The target was a DUF7878 domain-containing protein from a Chloroflexota bacterium.

Target sequence: MISIDFRDARIDGRRPTERHEVLLRIVARLVVTDDGTELFAESEFPIVELAQHLWRWLRVGAVNNSGFTYKSMESEQEDLLWFARESDGWSIGSADRKIAAGVRLEEIRTASERFVDRVSVEIPGSLGVPVRDVIVGS

Starting antibody Fv, numbered sequentially along its heavy (HC) and light (LC) chains: VH: EVKLVESGGGLVKPGGSLKLSCAASGFTLENKYMSWVRQTADKRLEWVASILAGDSTKYSGSVKGRFTISRDIARNILYLQMSSLRSEDTAMYYCARFIIRYNAFLYWGQGTLVTVSA VL: DVVVTQTPLSLPVSLGDQASISCRSSQSNVGFGYTLYIEWYLQKPGQSPKLLIYKNSNRFSGVPDRFSGSGSGTDFTLKISRVEAEDLGVYYCFQDGDESYTFGGGTKLEIK

Predicted complex (target, then binder):
Amino acid sequence: MISIDFRDARIDGRRPTERHEVLLRIVARLVVTDDGTELFAESEFPIVELAQHLWRWLRVGAVNNSGFTYKSMESEQEDLLWFARESDGWSIGSADRKIAAGVRLEEIRTASERFVDRVSVEIPGSLGVPVRDVIVGS
Amino acid sequence: EVKLVESGGGLVKPGGSLKLSCAASGFTLENKYMSWVRQTADKRLEWVASILAGDSTKYSGSVKGRFTISRDIARNILYLQMSSLRSEDTAMYYCARFIIRYNAFLYWGQGTLVTVSA
Amino acid sequence: DVVVTQTPLSLPVSLGDQASISCRSSQSNVGFGYTLYIEWYLQKPGQSPKLLIYKNSNRFSGVPDRFSGSGSGTDFTLKISRVEAEDLGVYYCFQDGDESYTFGGGTKLEIK
């Protein structure tokens, strides 16, 4: 089963007070696993911005079987995480790397929902930074 | 390619006003962390003002109440409206984009010179 | 209020020398769960400042490995292992602190 997790969340730089900072100064090691086997890891990943993009995709794109792409607002050139529909199921990747293939959309949706929920609960609890309005707001 | 081009500098008398512009290309200004930074003749760099997501603004104490940072999203132009100018405001004014990933002003224009002299 | 003190203000060298520039922040790390960093810029004659080192010790893309940043807490150092002509200019340290964005006073690296 695919999981999208994070480890060692921290504030990178000064404590965020503005929306832009909350999206980008909360970083962690992003980890994609399949039944506990690590398929992908990336350090200093902006997990709150990813959660915002996943939340938006879950509301519309996932319902419509549309792909997902996440580009950071600071670095608009590179797909930091993507989900693509293919003939044999779905693929998960980052930039030019395919992380997993033949995945059911339902697994990706469940992993994404769980990730958004974890960010929404754990970041305020561990770092004292409210994130819900940033994730679900526009 | 990210590019910033400042304009609107010039000679102005103390107490006067001036509006600086910064034309941005290669990215859109909406919700970006944009700043003005100035360099005096002694080469010291001083942060002046920033505009953040949702158009939240911050000012250095030396300019608060006299300067206003703003942007026109449709034209992709950053502004600095300067009022009640003083001789110590004489500087090269740079438009700069702060990138949180690098914790730094990564992109700078070439600057526009403001001279405040009687 | 953060004060960032940079020394020396002028650093005359011969080409090939090692150079060392110090930066001290008046702000200690305070608060839990976050880290304050020092960045380094070089401004060559006639140019705007350019990023060299970010988050204390990381070289920005294209910066030669003769540049190195180190330090923690309040004391930080930029070193150039062998000065070349293209390294001449004014070096600034920078801190994005709790309430302000503060540059050091600058260090002019110049030929003896």

All structures and binding outcomes here were computed, and none came from an assay.

Versus the starting design, HC G54Y + HC I99P + LC G33Q + LC D98R was predicted to bind far better and became the parent. HC Gly54 had made no steady contact, whereas tyrosine packed against the target's Arg19, His20, Leu23 and Met73. LC Gln33 added hydrogen bonds to target Arg15 and the Leu127 backbone, and LC Arg98 to the Arg15 backbone, while HC Pro99 only grazed Glu74. Filling space beside the glycines plausibly helped, though no mutation was isolated.

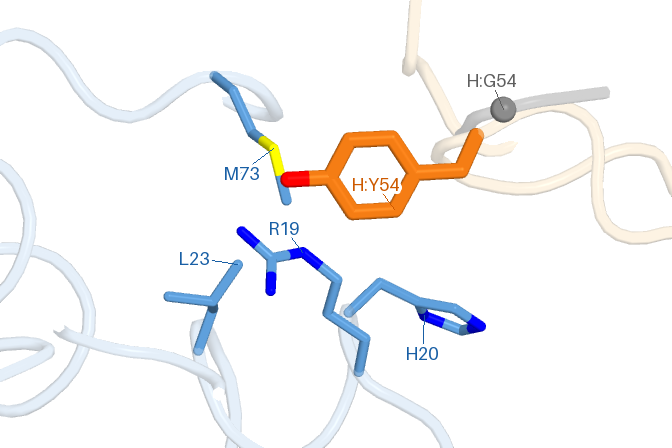
HC G54Y near target Arg19, His20, Leu23 and Met73 (blue), with the old residue (gray) overlaid on the pose of the new one (orange). In every panel, a dashed line is a polar contact in that particular model; the text follows the consensus of the predictions, so the two can differ.

HC N31K + HC P99I + LC Y34Q + LC R98G made the binder more potent in the prediction, and was carried forward. LC Tyr34 had rested on target Arg14. The slimmer, polar glutamine contacted Arg14 and Arg15 and hydrogen-bonded to the Arg15 backbone, perhaps covering for the bond lost with LC Arg98. HC Lys31 and Ile99 made only glancing contact.

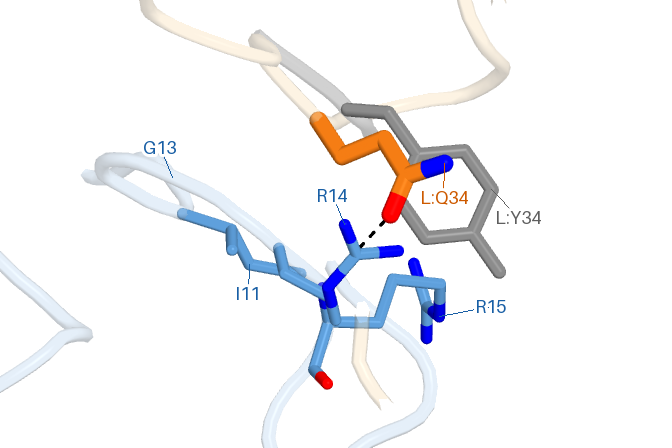
LC Y34Q beside target Gly13, Arg14 and Arg15.

As for HC K32A + HC R97L + HC R101N + LC Q27E, modelled binding was about the same, so the parent stayed. The HC salt bridges to target Glu76 vanished, while LC Glu27 gained one to Arg14, possibly compensating. HC Asn101 kept the backbone hydrogen bond to Glu74, which did not require arginine.

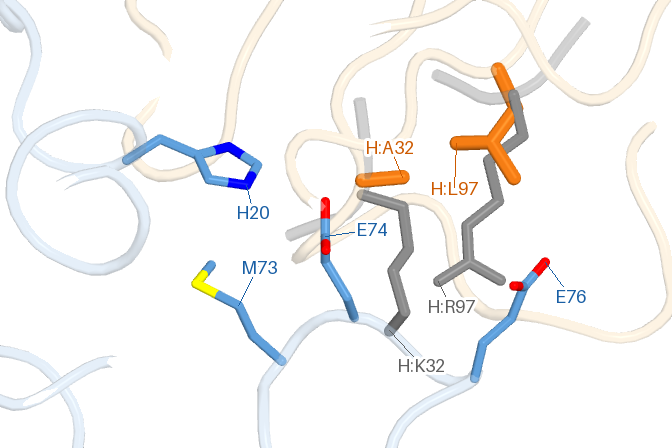
HC R97L and HC K32A near target Glu74 and Glu76.

Binding was computed for HC Y54Q + HC I100R + LC Y37I + LC G97P, which hurt it badly. No reliable pose emerged, so only the parent's contacts offered clues. The variant removed the HC Tyr54 ring, put a charge where HC Ile100 had nestled against target His20, Glu21 and Leu24, and dropped LC Tyr37's hydrogen bond to Asp12.

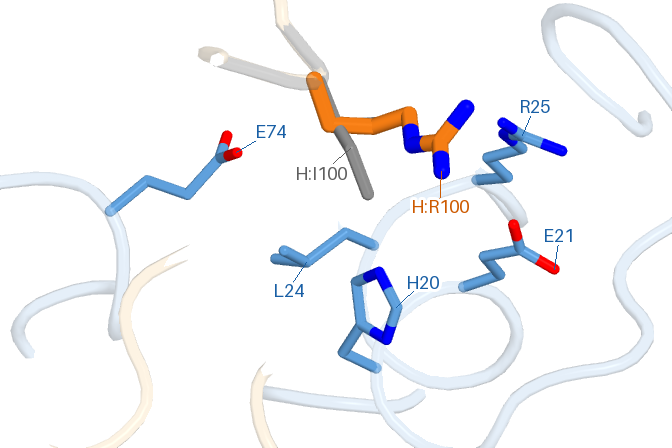
HC I100R overlaid on the parent's pose, near target His20, Glu21 and Leu24.

Against the parent, HC K32S + HC I100L was predicted to bind equally well and was not kept. Leucine preserved HC Ile100's packing and backbone bond to target Glu74, and also reached Arg25, suggesting that either aliphatic residue fitted. The salt bridge from HC Lys32 to Glu76 again looked dispensable.

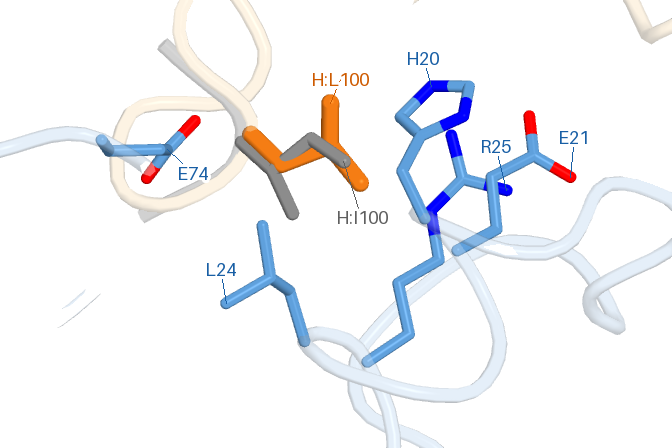
HC I100L among target His20, Glu21, Leu24, Arg25 and Glu74.

HC S56R + HC I100R left the binder far less potent in the model. HC Arg56 replaced serine's hydrogen bond to target Glu18 with a salt bridge, and HC Arg100 paired with Asp12 and Glu74. However, position 100 lost its packing on His20 and Glu21 and its backbone bond to Glu74. The new charge pairs probably could not repay the loss of that snug fit.

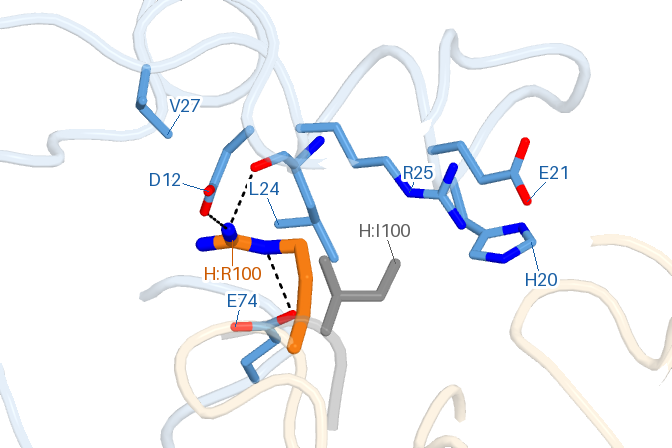
HC I100R near target Asp12, His20, Leu24 and Glu74.

With HC K32H + HC Y54D, the variant was expected to bind worse. HC Asp54 gave up tyrosine's packing and sat near the like-charged target Glu18. HC His32 lost the Glu76 salt bridge, but similar losses had been tolerated, making aspartate the likelier cause.

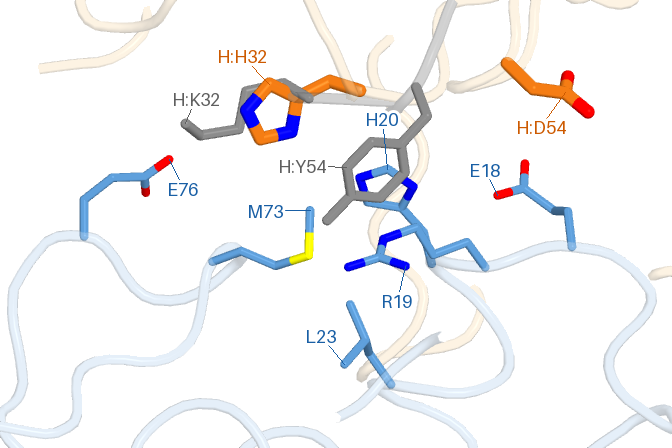
HC Y54D and HC K32H near target Glu18, His20, Met73 and Glu76.

Next came HC K31I + HC S56T + LC F32W + LC D96M, which severely hurt predicted binding and yielded no trustworthy pose. In the parent, LC Asp96 had formed salt bridges with target Arg14 and Arg25, which neutral methionine could not do. That was a plausible cause, though the accompanying mutations could not be cleared.

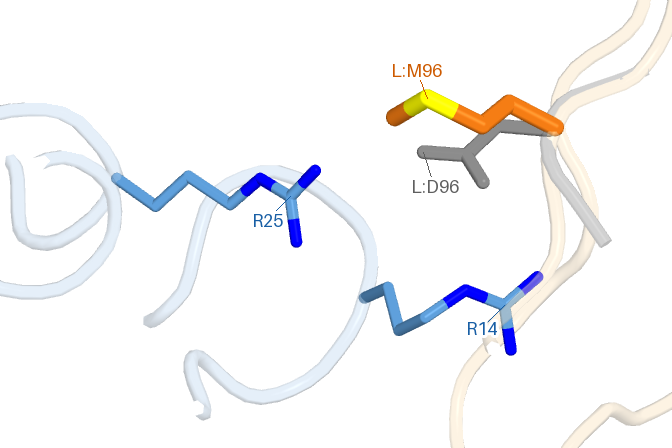
LC D96M overlaid on the parent's pose, beside target Arg14 and Arg25.

Relative to the parent, HC Y54D + HC S56V + LC Q33G + LC Q34Y was modelled to bind far worse. HC Asp54 only brushed target Arg19, and HC Val56 lacked the hydroxyl that had bonded to Glu18. Reverting the LC glutamines removed hydrogen bonds to the Ser126 and Arg15 backbones. Losses on both chains probably added up.

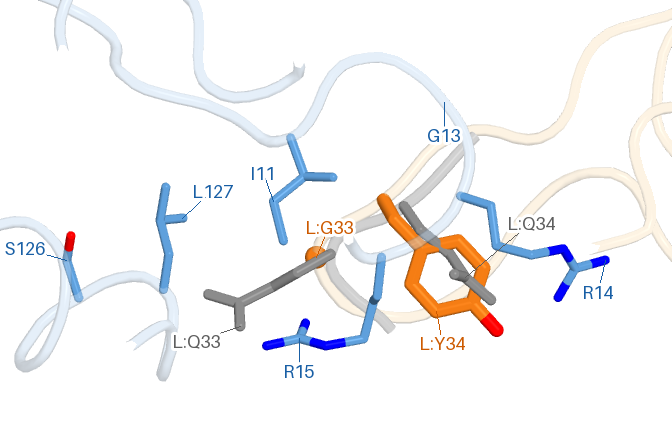
LC Q34Y and LC Q33G near target Ile11, Arg15, Ser126 and Leu127.

HC A53V + LC T35H lowered the binder's predicted potency. HC Val53 still touched target His20 and reached Met73, while neighbouring HC Tyr54 lost Met73, perhaps through crowding. LC His35 retained threonine's backbone-to-backbone bond with Gly13.

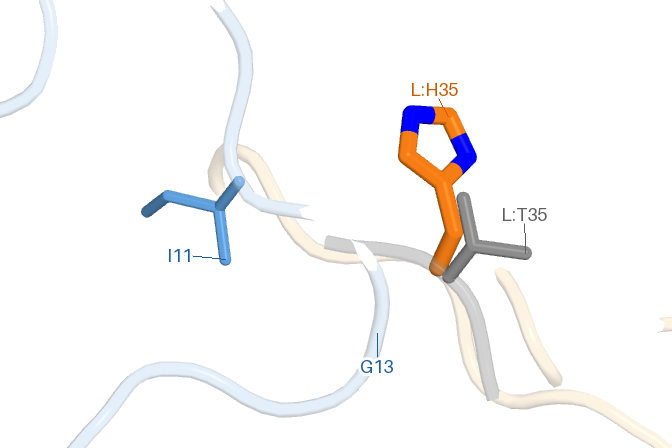
LC T35H beside target Ile11 and Gly13.

For HC L52V + HC R97M + LC D96N + LC G97Q, the prediction was weaker binding. LC Asn96 still hydrogen-bonded to target Arg14 but lost the salt bridges to Arg14 and Arg25, suggesting that aspartate's charge mattered. The shorter HC Val52 no longer packed against Glu18, HC Met97 lost arginine's hold on Glu74 and Glu76, and LC Gln97 added little.

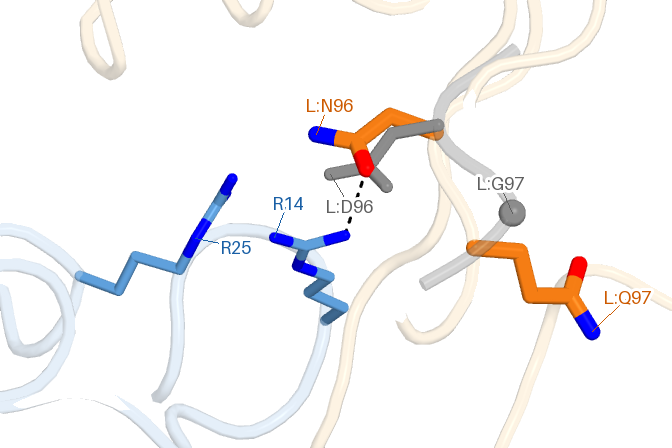
LC D96N and LC G97Q near target Arg14 and Arg25.

Binding was modelled for HC F27Y + HC A53K + HC Y54V + LC Y37F, which weakened it greatly. HC Lys53 brought positive charge close to target Arg19, HC Val54 lost tyrosine's contacts, and HC Tyr27 only skimmed Glu76. LC Phe37 still lay against Asp12 and Gly13 but had no hydroxyl to bond with Asp12. Any of these could have contributed.

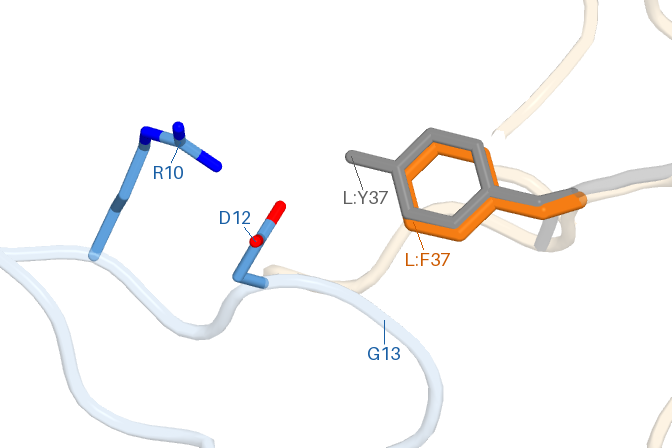
LC Y37F near target Arg10, Asp12 and Gly13.

Compared with the parent, LC T35H + LC G98Y was predicted to bind worse. LC His35 kept the backbone bond to target Gly13, and LC Tyr98, like glycine, hardly met Arg14, so the direct contacts did not explain it. As in the earlier variant with this histidine, LC Asp96 lost its backbone bond to Arg14, although the link was uncertain.

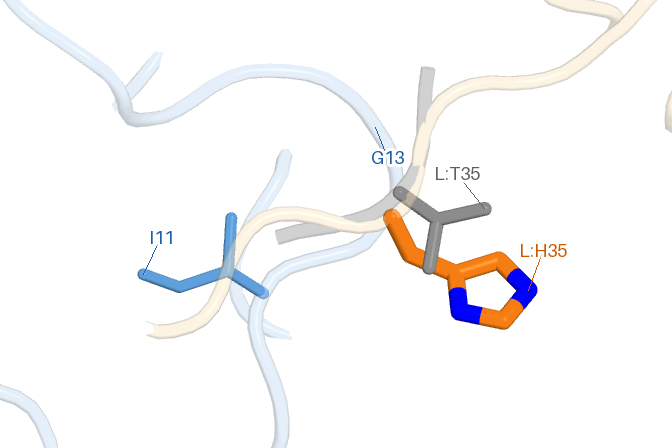
LC T35H near target Ile11 and Gly13.

HC Y33T + HC R97S raised computed potency, and this variant became the parent. HC Tyr33 had leaned on target His20, whereas the smaller threonine hydrogen-bonded to it. HC Ser97 gave up arginine's bonds to Glu74 and Glu76, but HC Lys32 gained one to the Met73 backbone. Trimming these bulky residues may have let the surfaces settle together.

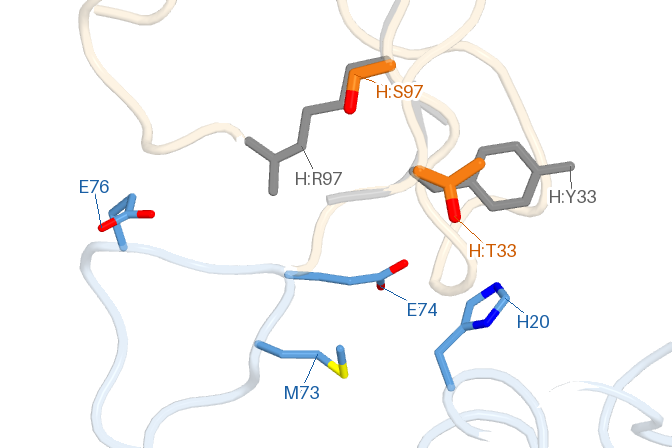
HC R97S and HC Y33T near target His20, Met73, Glu74 and Glu76.

With HC T33Y + HC Y102R, expected binding was worse than the new parent's. The restored tyrosine only grazed target His20 and Glu21, and the bonds from HC Thr33 to His20 and HC Lys32 to Met73 disappeared. HC position 102 made no lasting contact either way, which pointed toward threonine's value without proving it.

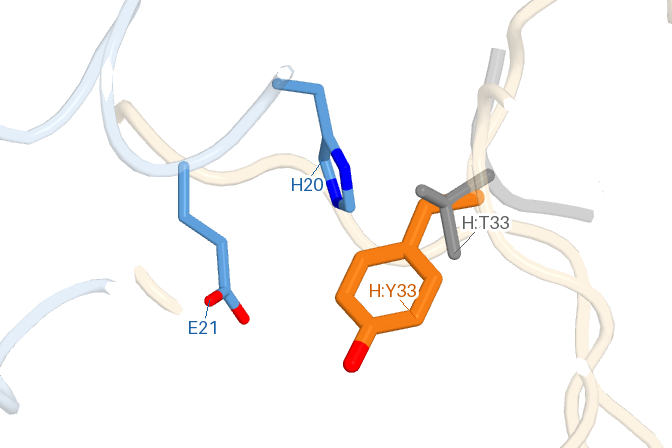
HC T33Y beside target His20 and Glu21.

The combination HC T28H + HC T33Y + HC R101S + LC K55T sharply hurt predicted binding and gave no dependable pose. It removed HC Thr33, the partner of target His20, and LC Lys55, which had formed a salt bridge with Asp12. HC Arg101 had bonded to Glu74 through its backbone, which serine could in principle retain. The cause remained unresolved.

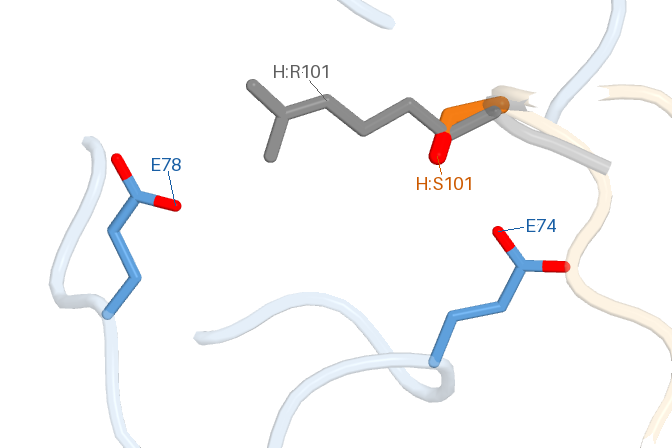
HC R101S overlaid on the parent's pose, near target Glu74 and Glu78.

The best design was therefore the HC Y33T + HC R97S variant, predicted to bind far better than the start. Altogether it carried HC N31K + HC Y33T + HC G54Y + HC R97S + LC G33Q + LC Y34Q + LC D98G.

Final sequence: VH: EVKLVESGGGLVKPGGSLKLSCAASGFTLEKKTMSWVRQTADKRLEWVASILAYDSTKYSGSVKGRFTISRDIARNILYLQMSSLRSEDTAMYYCASFIIRYNAFLYWGQGTLVTVSA VL: DVVVTQTPLSLPVSLGDQASISCRSSQSNVGFQQTLYIEWYLQKPGQSPKLLIYKNSNRFSGVPDRFSGSGSGTDFTLKISRVEAEDLGVYYCFQDGGESYTFGGGTKLEIK

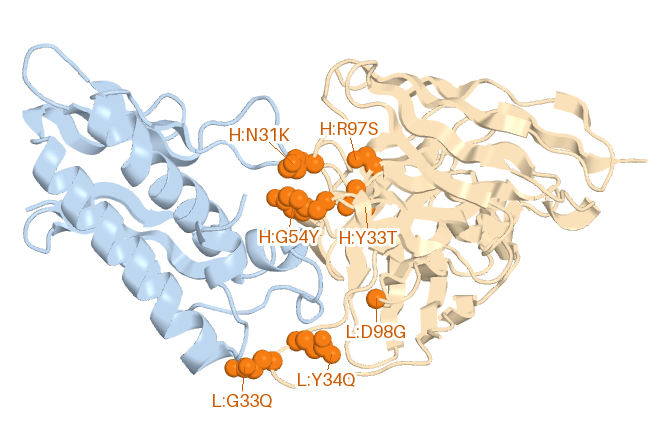
The final complex, with the target pale blue, the binder pale orange and side chains differing from the start as orange spheres.

Although mutations always came in groups, the predictions favored close packing around the target's His20 helix: tyrosine at HC 54, isoleucine or leucine at HC 100, alanine at HC 53 and threonine at HC 33. Near target Glu18, they favored leucine at HC 52 and serine at HC 56.

Along the target's Asp12 to Arg15 loop, they favored polar partners: glutamines at LC 33 and 34, tyrosine at LC 37 and lysine at LC 55 for Asp12, and aspartate at LC 96 for Arg14 and Arg25. Salt bridges to target Glu76 looked optional. The predictions argued against arginine at HC 100, smaller or acidic residues at HC 54, larger ones at HC 53, histidine at LC 35 and neutralizing LC Asp96.